A nanobody against an HPr domain-containing protein from Fictibacillus

The starting design is a 123-residue nanobody that sits against the strands of its target, an HPr domain-containing protein from Fictibacillus. All structures and binding effects here come from computation, not experiment.

Target sequence: MKNISSRSYSANGKITAAKAMSILKTAHKYKNKVFISREGMTLPAQQLASLVSFFLTLKEGESFLVIAEGRDADAFLDHLHHQFQ

Starting design: QVQLVESGGGLVQAGGSLRLSCAASGSISRIVVMGWYRQAPGKERELVAAILDRNYTLYADSVKGRFTISRDNAKNTVYLQMNSLKPEDTAVYYCNFQTYDRRYGEGKPDKYWGKGTPVTVSS

In silico complex, binder last:
């Protein structure tokens, strides 16, 4: 069953290009469509450059959303928690 | 407590149109996902359409070009305009809202489901 799931995360430290790539690989492994959103601005997490640009503008402790569509969306979001620590 | 109320379902002939509405009652936090799902007898519930955050829309392949999702933020209401209906669209349609308190830093959303509104498309 495909679902839309979402989760709010905080940037607790600098999110590097290596972490952004890990997020994309994890999203691909779970076969989910993944979106990131801040302040109502939503973009698909399909390209590394866009994801890196998004994360470079986050302030320490700033909240953002990850929204996933897919059969394993909840599991992906639960697994992703540590990528933003 | 928030309750979701769907309306606009019913019986329609193939090729016809229906407009579904889903409104949240009560005080509701920021809504970050508004979705429509459907479930036909004997089948799994499936995503039909969703609005992510303010205005990013998604559609199931089976409904692209025929269905349009939209929202009215002032009324905390989501709509599903269903055109060119087919018998395969026969199902109970459910709305789903996912919300966050503005004070949340990290966490899972609150999820609300409507009771469903049946749609029957006859040949």
């Amino acid at each position: 069953m495909k679902n839309i799931s979402s989760r709010s995360y905080s940037a607790n430290g600098k999110i590097t290009a290596a972490k952004a790539m890990s997020i994309l690989k994890t999203a691909h492994k779970y076969k989910n469509k993944v979106f990131i959103s801040r302040e109502g601005m939503t973009l698909p997490a399909q390209q590394l450059a866009s994801l890196v640009s998004f994360f470079l503008t986050l302030k320490e402790g700033e909240s953002f959303l990850v929204i996933a569509e897919g059969r394993d969306a909840d599991a992906f979001l639960d697994h992703l928690h540590h990528q933003f620590q | 407590q928030v309750q979701l109320v769907e309306s606009g379902g019913g019986l329609v002939q193939a090729g016809g149109s229906l407009r579904l509405s889903c409104a949240a009652s009560g005080s509701i936090s920021r809504i970050v996902v508004m979705g429509w799902y459907r479930q036909a007898p004997g089948k799994e519930r499936e995503l039909v359409a969703a609005i992510l955050d303010r205005n990013y829309t998604l559609y199931a392949d089976s409904v692209k070009g025929r269905f349009t999702i939209s929202r009215d933020n002032a009324k905390n209401t989501v709509y599903l305009q269903m055109n060119s209906l087919k018998p395969e669209d026969t199902a109970v349609y459910y709305c789903n809202f996912q919300t966050y308190d503005r004070r949340y830093g990290e966490g899972k959303p609150d999820k609300y489901w409507g009771k469903g509104t049946p749609v029957t498309v006859s040949s």

Numbering is sequential along each chain and follows no antibody scheme. The binder's Val33, Leu52, Tyr56 and Leu58 cover a hydrophobic patch formed by target Ile4, Phe35 and Ile67. Its framework Tyr37, with Gln98, Tyr100 and Gly107 of the CDR3 loop, hydrogen-bonds to the backbone of the target's first strand. Each round mutates the incumbent, the best design so far.

With Y100W/Y104R/K108P in place in round 1, the binder appears to underperform the starting design, which is retained. Tryptophan still lies against target Ser8 and Leu65 but lacks the tyrosine's hydrogen bonds to Ser6, Arg7 and Ser8. Proline removes a repulsion with target Arg7, but also a salt bridge to Asp78. The lost polar contacts probably outweigh that relief.

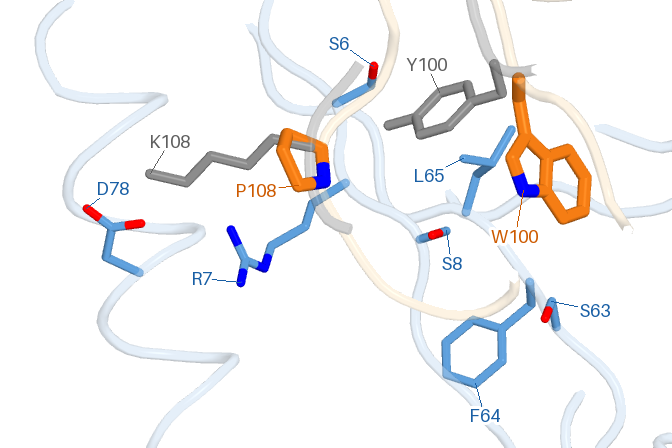
Y100W and K108P are shown near target Ser6, Arg7, Ser8 and Asp78, with old side chains gray, new ones orange and target residues blue. Dashes in these pictures mark polar contacts in a single prediction; some don't hold up in repeat predictions, and the text doesn't count them.

Adding V33I/L52I in round 2 should make binding tighter. In CDR1, Ile33 keeps its contact with target Ile4 and, one carbon larger, also reaches Ile67. In CDR2, Ile52 retains the leucine's partners and adds target Thr42. The pair seems to fill the hydrophobic patch more completely, and both mutations are carried forward.

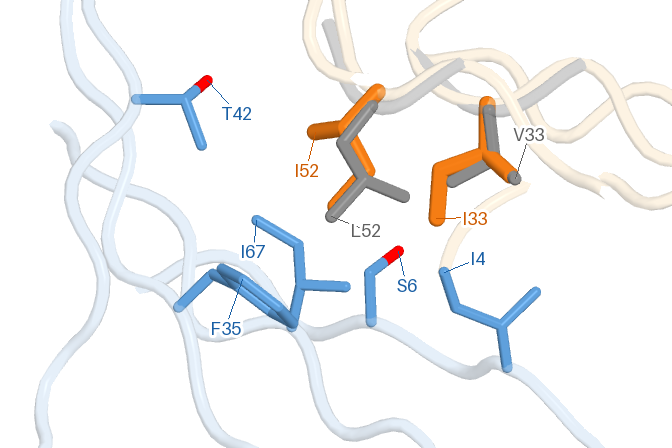
L52I and V33I are shown with target Ile4, Phe35, Thr42 and Ile67.

Once Y56P/Y59F/P109K is made in round 3, the predicted interaction is severely undermined, and the set is discarded. In CDR2, Pro56 loses the tyrosine's contact with target Pro44 and may distort the loop, while position 59 was only marginally involved. Lys109 gains a hydrogen bond to the backbone of target Ser6, but binder Tyr100 loses part of its hold on that strand.

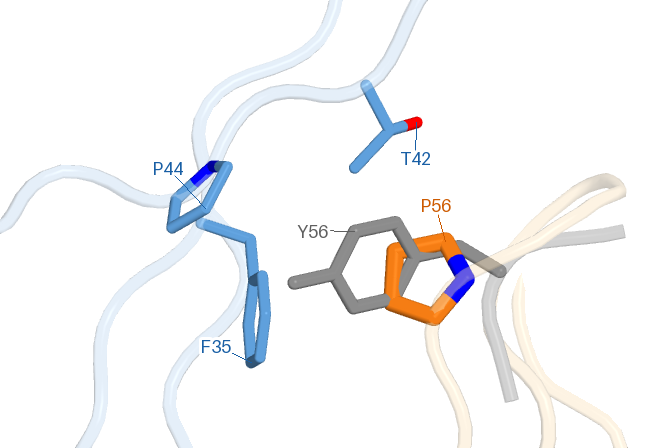
Y56P is shown with target Phe35, Thr42 and Pro44.

Introduced into the incumbent in round 4, D53N/G105K/E106N produces a predicted gain in binding and is adopted. Asn53 keeps the hydrogen bond to target Ser37, the backbone of Lys105 still bonds to target Ser8, and Asn106 stays against target Tyr9. No new contact explains the gain, although removing two acids and adding a lysine may improve the overall electrostatics.

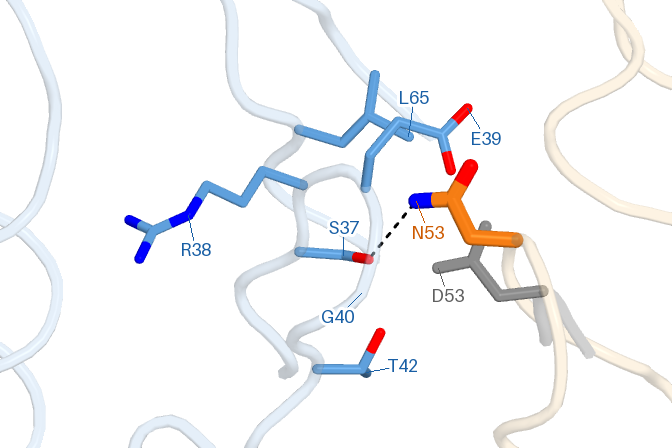
D53N is shown with target Ser37, Glu39, Gly40 and Thr42.

With I52Q/Y56K/Q98D/Y100F in place in round 5, computed binding is weaker than for the incumbent, which stands. Gln52 bonds to target Glu69 but leaves Ile4 and Phe35, and Lys56 brings a like charge near target Lys33. Asp98 and Phe100 both give up hydrogen bonds to the first strand. Any of these changes could be responsible.

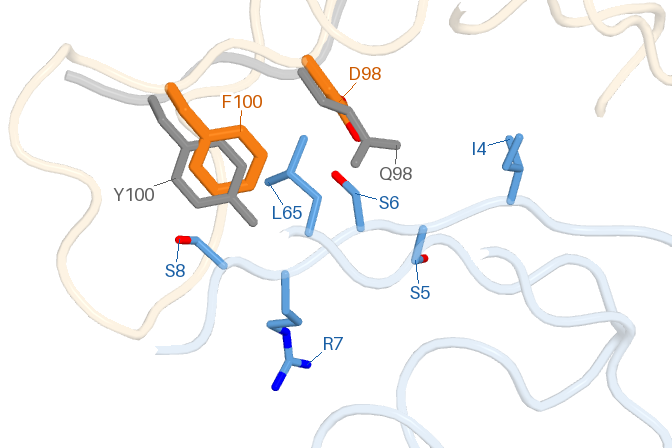
Y100F and Q98D are shown with target Ile4 through Ser8 and Leu65.

In round 6, a binder carrying R30I/I52R/N106R/P109V is predicted to fall far short of the incumbent and is set aside. Arg52 reaches target Ser37 but abandons Ile4 and Phe35, while Ile30 and Arg106 find no lasting partner. The binder shifts, and its framework Leu47 loses a backbone bond to target Lys2. A long, charged side chain in the hydrophobic patch is a plausible cause.

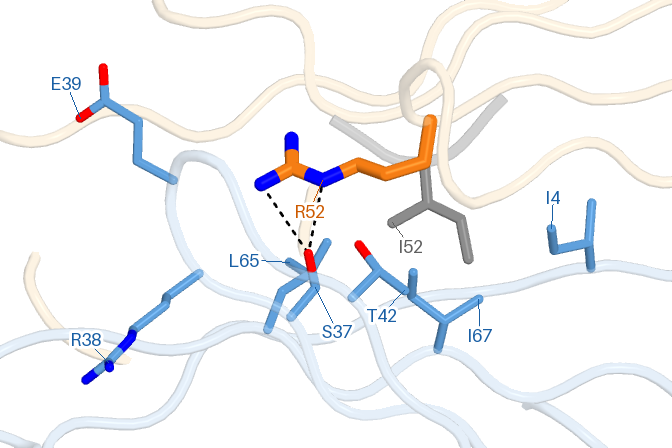
I52R is shown with target Ile4, Ser37, Leu65 and Ile67.

Adding Y104P/P109G/K111E in round 7 should weaken binding, so the incumbent remains. Pro104 gives up the tyrosine's contacts with target Ser8, Ser63 and Leu65. Glu111 loses the lysine's hydrogen bond to target Ser5 and its salt bridge to Asp74, on a helix. Reversing the charge opposite an aspartate is likely to be costly.

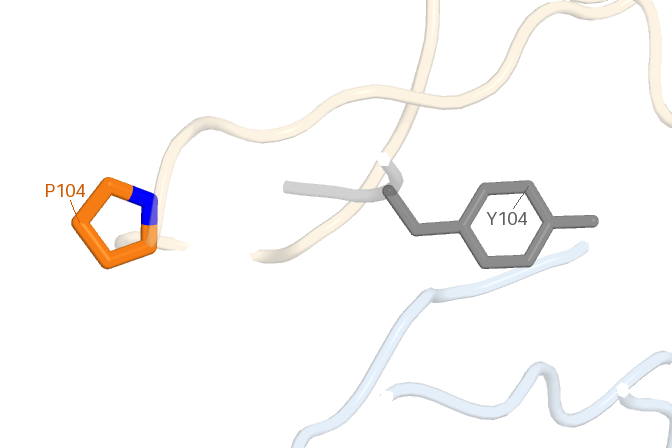
Y104P is shown with the old binder laid onto the new pose and no target residue close enough to draw.

Once Y100W/K108P is made in round 8, the modelled interaction is greatly weakened, and neither mutation is kept. Trp100 again rests on the target without the tyrosine's hydrogen bonds, and Pro108 only grazes target Ser6 and Arg7. This pair from round 1 is therefore unfavorable even without Y104R.

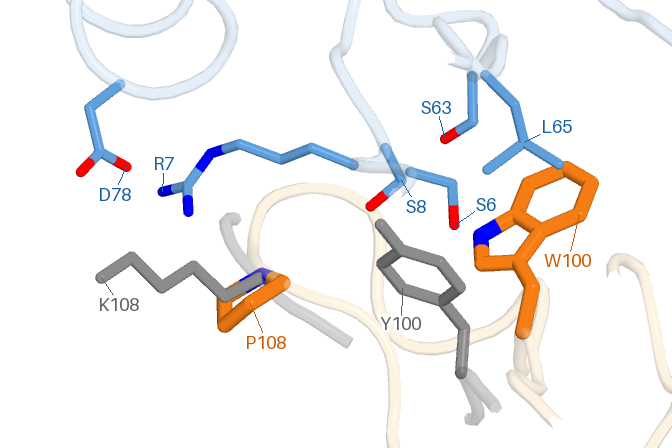
Y100W and K108P are shown with target Ser6, Arg7, Ser8 and Leu65.

Introduced in round 9, Y100W/Y104R produces a predicted loss in binding and is dropped. Trp100 forfeits the same hydrogen bonds, while Arg104 trades the tyrosine's packing for a backbone bond to target Ser8. Tryptophan is common to rounds 1, 8 and 9, which suggests that the larger ring suits this site poorly, though it is not tested alone.

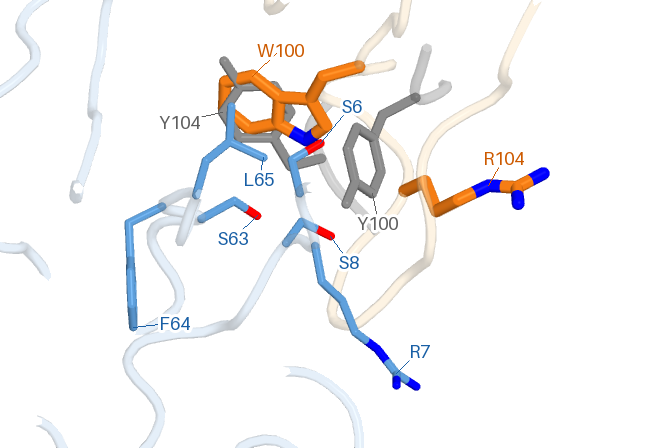
Y100W and Y104R are shown with target Ser6, Ser8, Ser63 and Leu65.

With Q98F/Y104S/K105H/K108W in place in round 10, binding is expected to be weaker than for the incumbent, which stays. Trp108 spreads across target Arg7, Asp74, Leu77 and Asp78. However, Phe98 cannot reproduce the glutamine's hydrogen bonds to target Ile4 and Ser6, and Ser104 and His105 make only glancing contact. The added aromatic surface apparently fails to compensate.

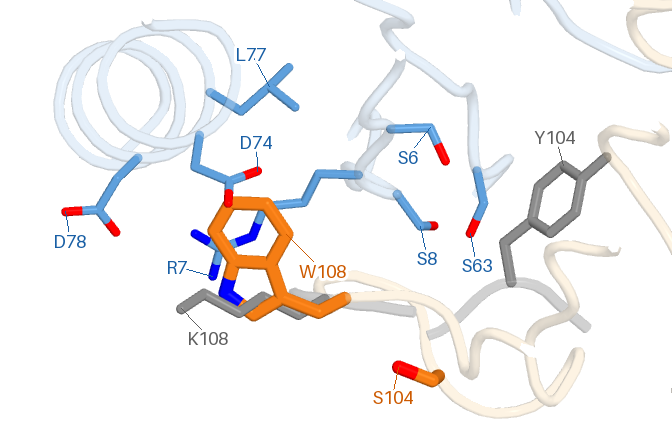
K108W and Y104S are shown with target Arg7, Ser63, Asp74, Leu77 and Asp78.

With Y104S/K108Y/P109E in round 11, the modelled binder underperforms the incumbent by a wide margin and is rejected. Ser104 leaves the surface, while Tyr108 rests on target Arg7 and Glu109 on target Ser6. The binder's Gln98 and Tyr100 both lose their hydrogen bonds to that serine, so the harm may be indirect.

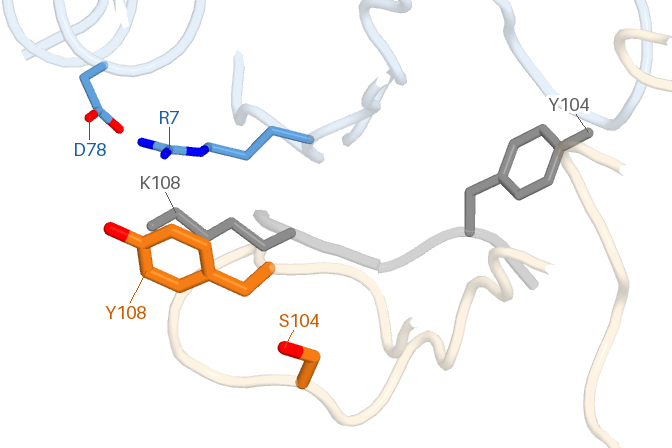
Y104S and K108Y are shown near target Arg7 and Asp78, with the old binder laid onto the new pose.

Adding Q98T/G107Q in round 12 should make binding much weaker, and the incumbent is unchanged. Threonine seems too short to replace the glutamine's hydrogen bonds to target Ile4 and Ser6. Gln107 preserves the backbone pairing with target Ser8, although replacing a glycine could strain the loop.

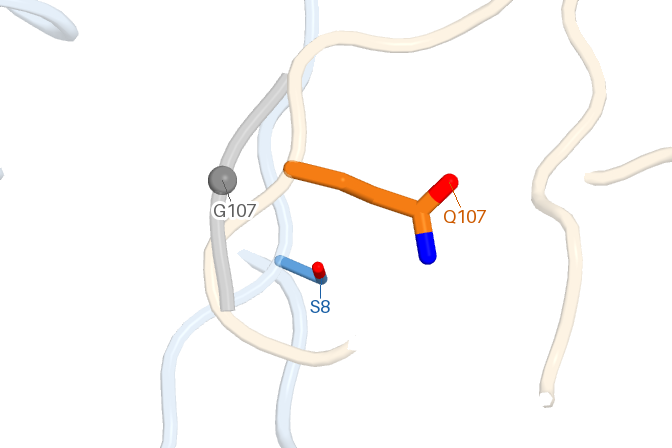
G107Q is shown with target Ser8.

Once R54G/N55G/Y104R/P109G is made in round 13, the predicted interaction is strengthened, and this design becomes the incumbent. None of the new residues makes much contact, and Arg104 gives up the tyrosine's packing. Beside the CDR2 glycines, however, Asn53 gains a backbone hydrogen bond to target Thr42 and Tyr56 reaches target Pro44. The glycines may let that loop settle more closely.

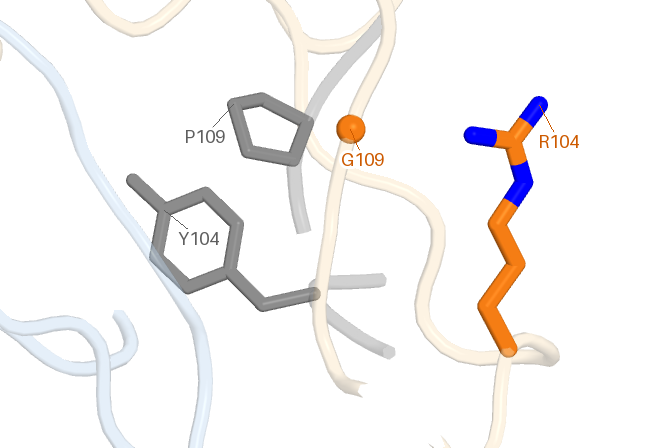
Y104R and P109G are shown with the old binder laid onto the new pose and no target residue near enough to draw.

Introduced into this incumbent in round 14, I33S/Y56M produces a large loss in computed binding and is discarded. Ser33 lets go of target Ser5 and Ile67 and scarcely reaches Ile4. Met56 covers the same residues as the tyrosine but lacks its hydrogen bond to the backbone of target Thr42. Both poorer packing and the missing bond may contribute.

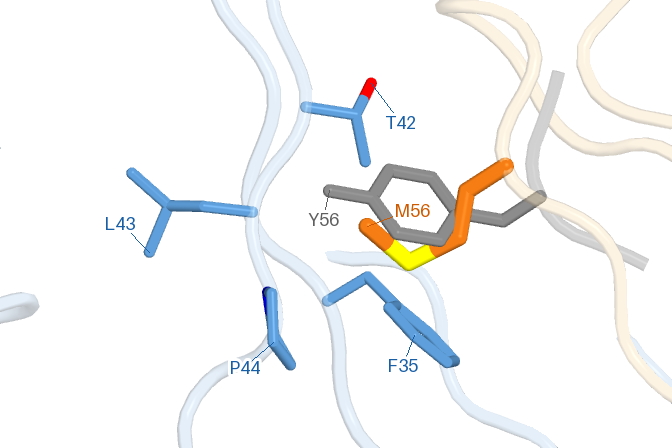
Y56M is shown with target Phe35, Thr42, Leu43 and Pro44.

With I52E/G54K/L58W in place in round 15, predicted binding is far weaker than for the incumbent, which holds. Trp58 covers more of the patch and Lys54 meets target Gly40, but Glu52 exchanges packing against target Phe35 and Ile67 for a hydrogen bond to Thr42. Binder Asn53 also loses its backbone bond. As in round 6, a charge at position 52 looks poorly tolerated.

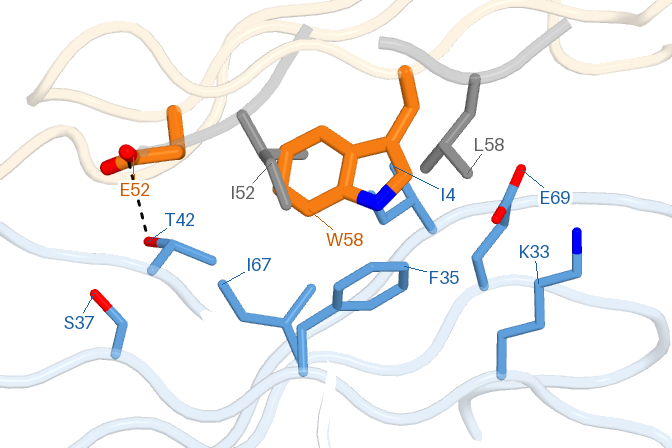
L58W and I52E are shown with target Ile4, Phe35, Thr42, Ile67 and Glu69.

With N53T/Y56L/Q98Y/Y100S in round 16, the binder is predicted to trail the incumbent and is not retained. Thr53 keeps the backbone bond to target Thr42, and Tyr98 bonds to target Ser6 instead of Ile4. Leu56 touches only target Phe35, and Ser100 hardly reaches target Leu65, so the loss of those two rings probably leaves surface uncovered.

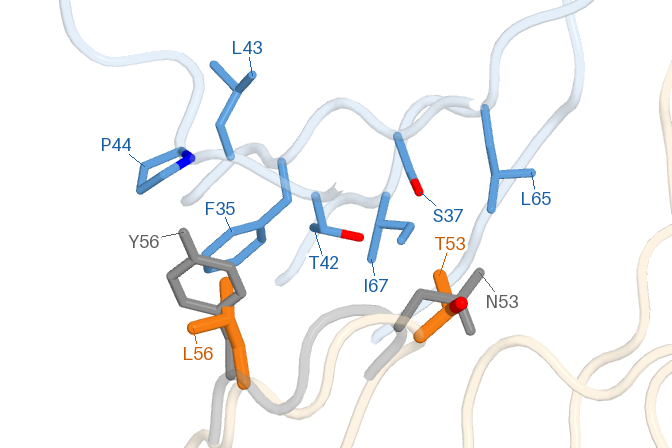
Y56L and N53T are shown with target Phe35, Ser37, Thr42 and Pro44.

Adding I33V/Y100F in round 17 should make binding weaker, and the incumbent stands. Val33 retains target Ile4 but loses Ser5 and Ile67. In this incumbent Tyr100 no longer hydrogen-bonds to the strand, and phenylalanine preserves its packing against target Leu65, so the smaller side chain at position 33 is the likelier cause.

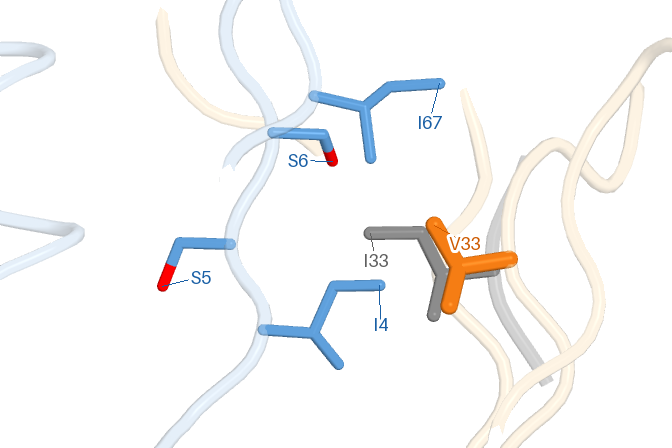
I33V is shown with target Ile4, Ser5, Ser6 and Ile67.

The best design overall is that of round 13, which carries V33I/L52I/D53N/R54G/N55G/Y104R/G105K/E106N/P109G. It is predicted to bind far better than the starting design, and its interface is modelled with confidence.

Final design: QVQLVESGGGLVQAGGSLRLSCAASGSISRIVIMGWYRQAPGKERELVAAIINGGYTLYADSVKGRFTISRDNAKNTVYLQMNSLKPEDTAVYYCNFQTYDRRRKNGKGDKYWGKGTPVTVSS

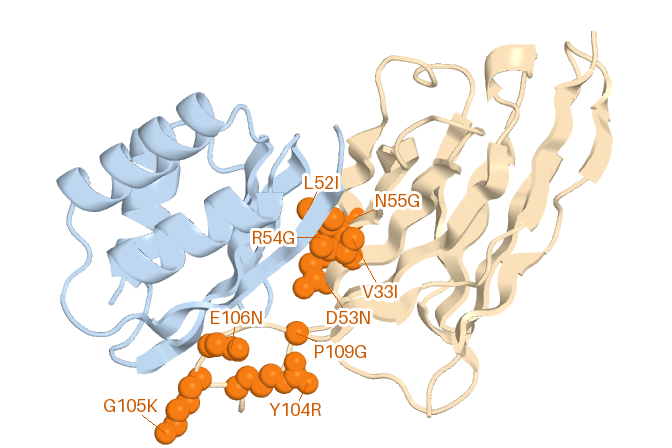
The whole final complex is shown with the target pale blue, the binder pale orange and side chains that differ from the start as orange spheres.

Because mutations always come in groups, the preferences of single positions are inferences. Over target Ile4, Phe35 and Ile67, the predictions favor isoleucine at binder positions 33 and 52, with Leu58 alongside. They favor Tyr56, which both packs and hydrogen-bonds around target Thr42, preceded by glycines. Along the target's first strand, they favor keeping the hydrogen bonds from binder Tyr37, Gln98 and Gly107, together with Tyr100 against target Leu65, Lys108 against target Arg7 and Lys111 opposite target Asp74. Binder positions 104 and 109 need not touch the target.

The predictions disfavor polar or charged residues at binder position 52, smaller ones at 33, an acid at 111, and the replacements tried for Tyr56, Gln98, Tyr100 and Lys108. Larger aromatic side chains can add contacts, but here they do not rescue designs that give up snug hydrophobic packing or hydrogen bonds to the target's backbone.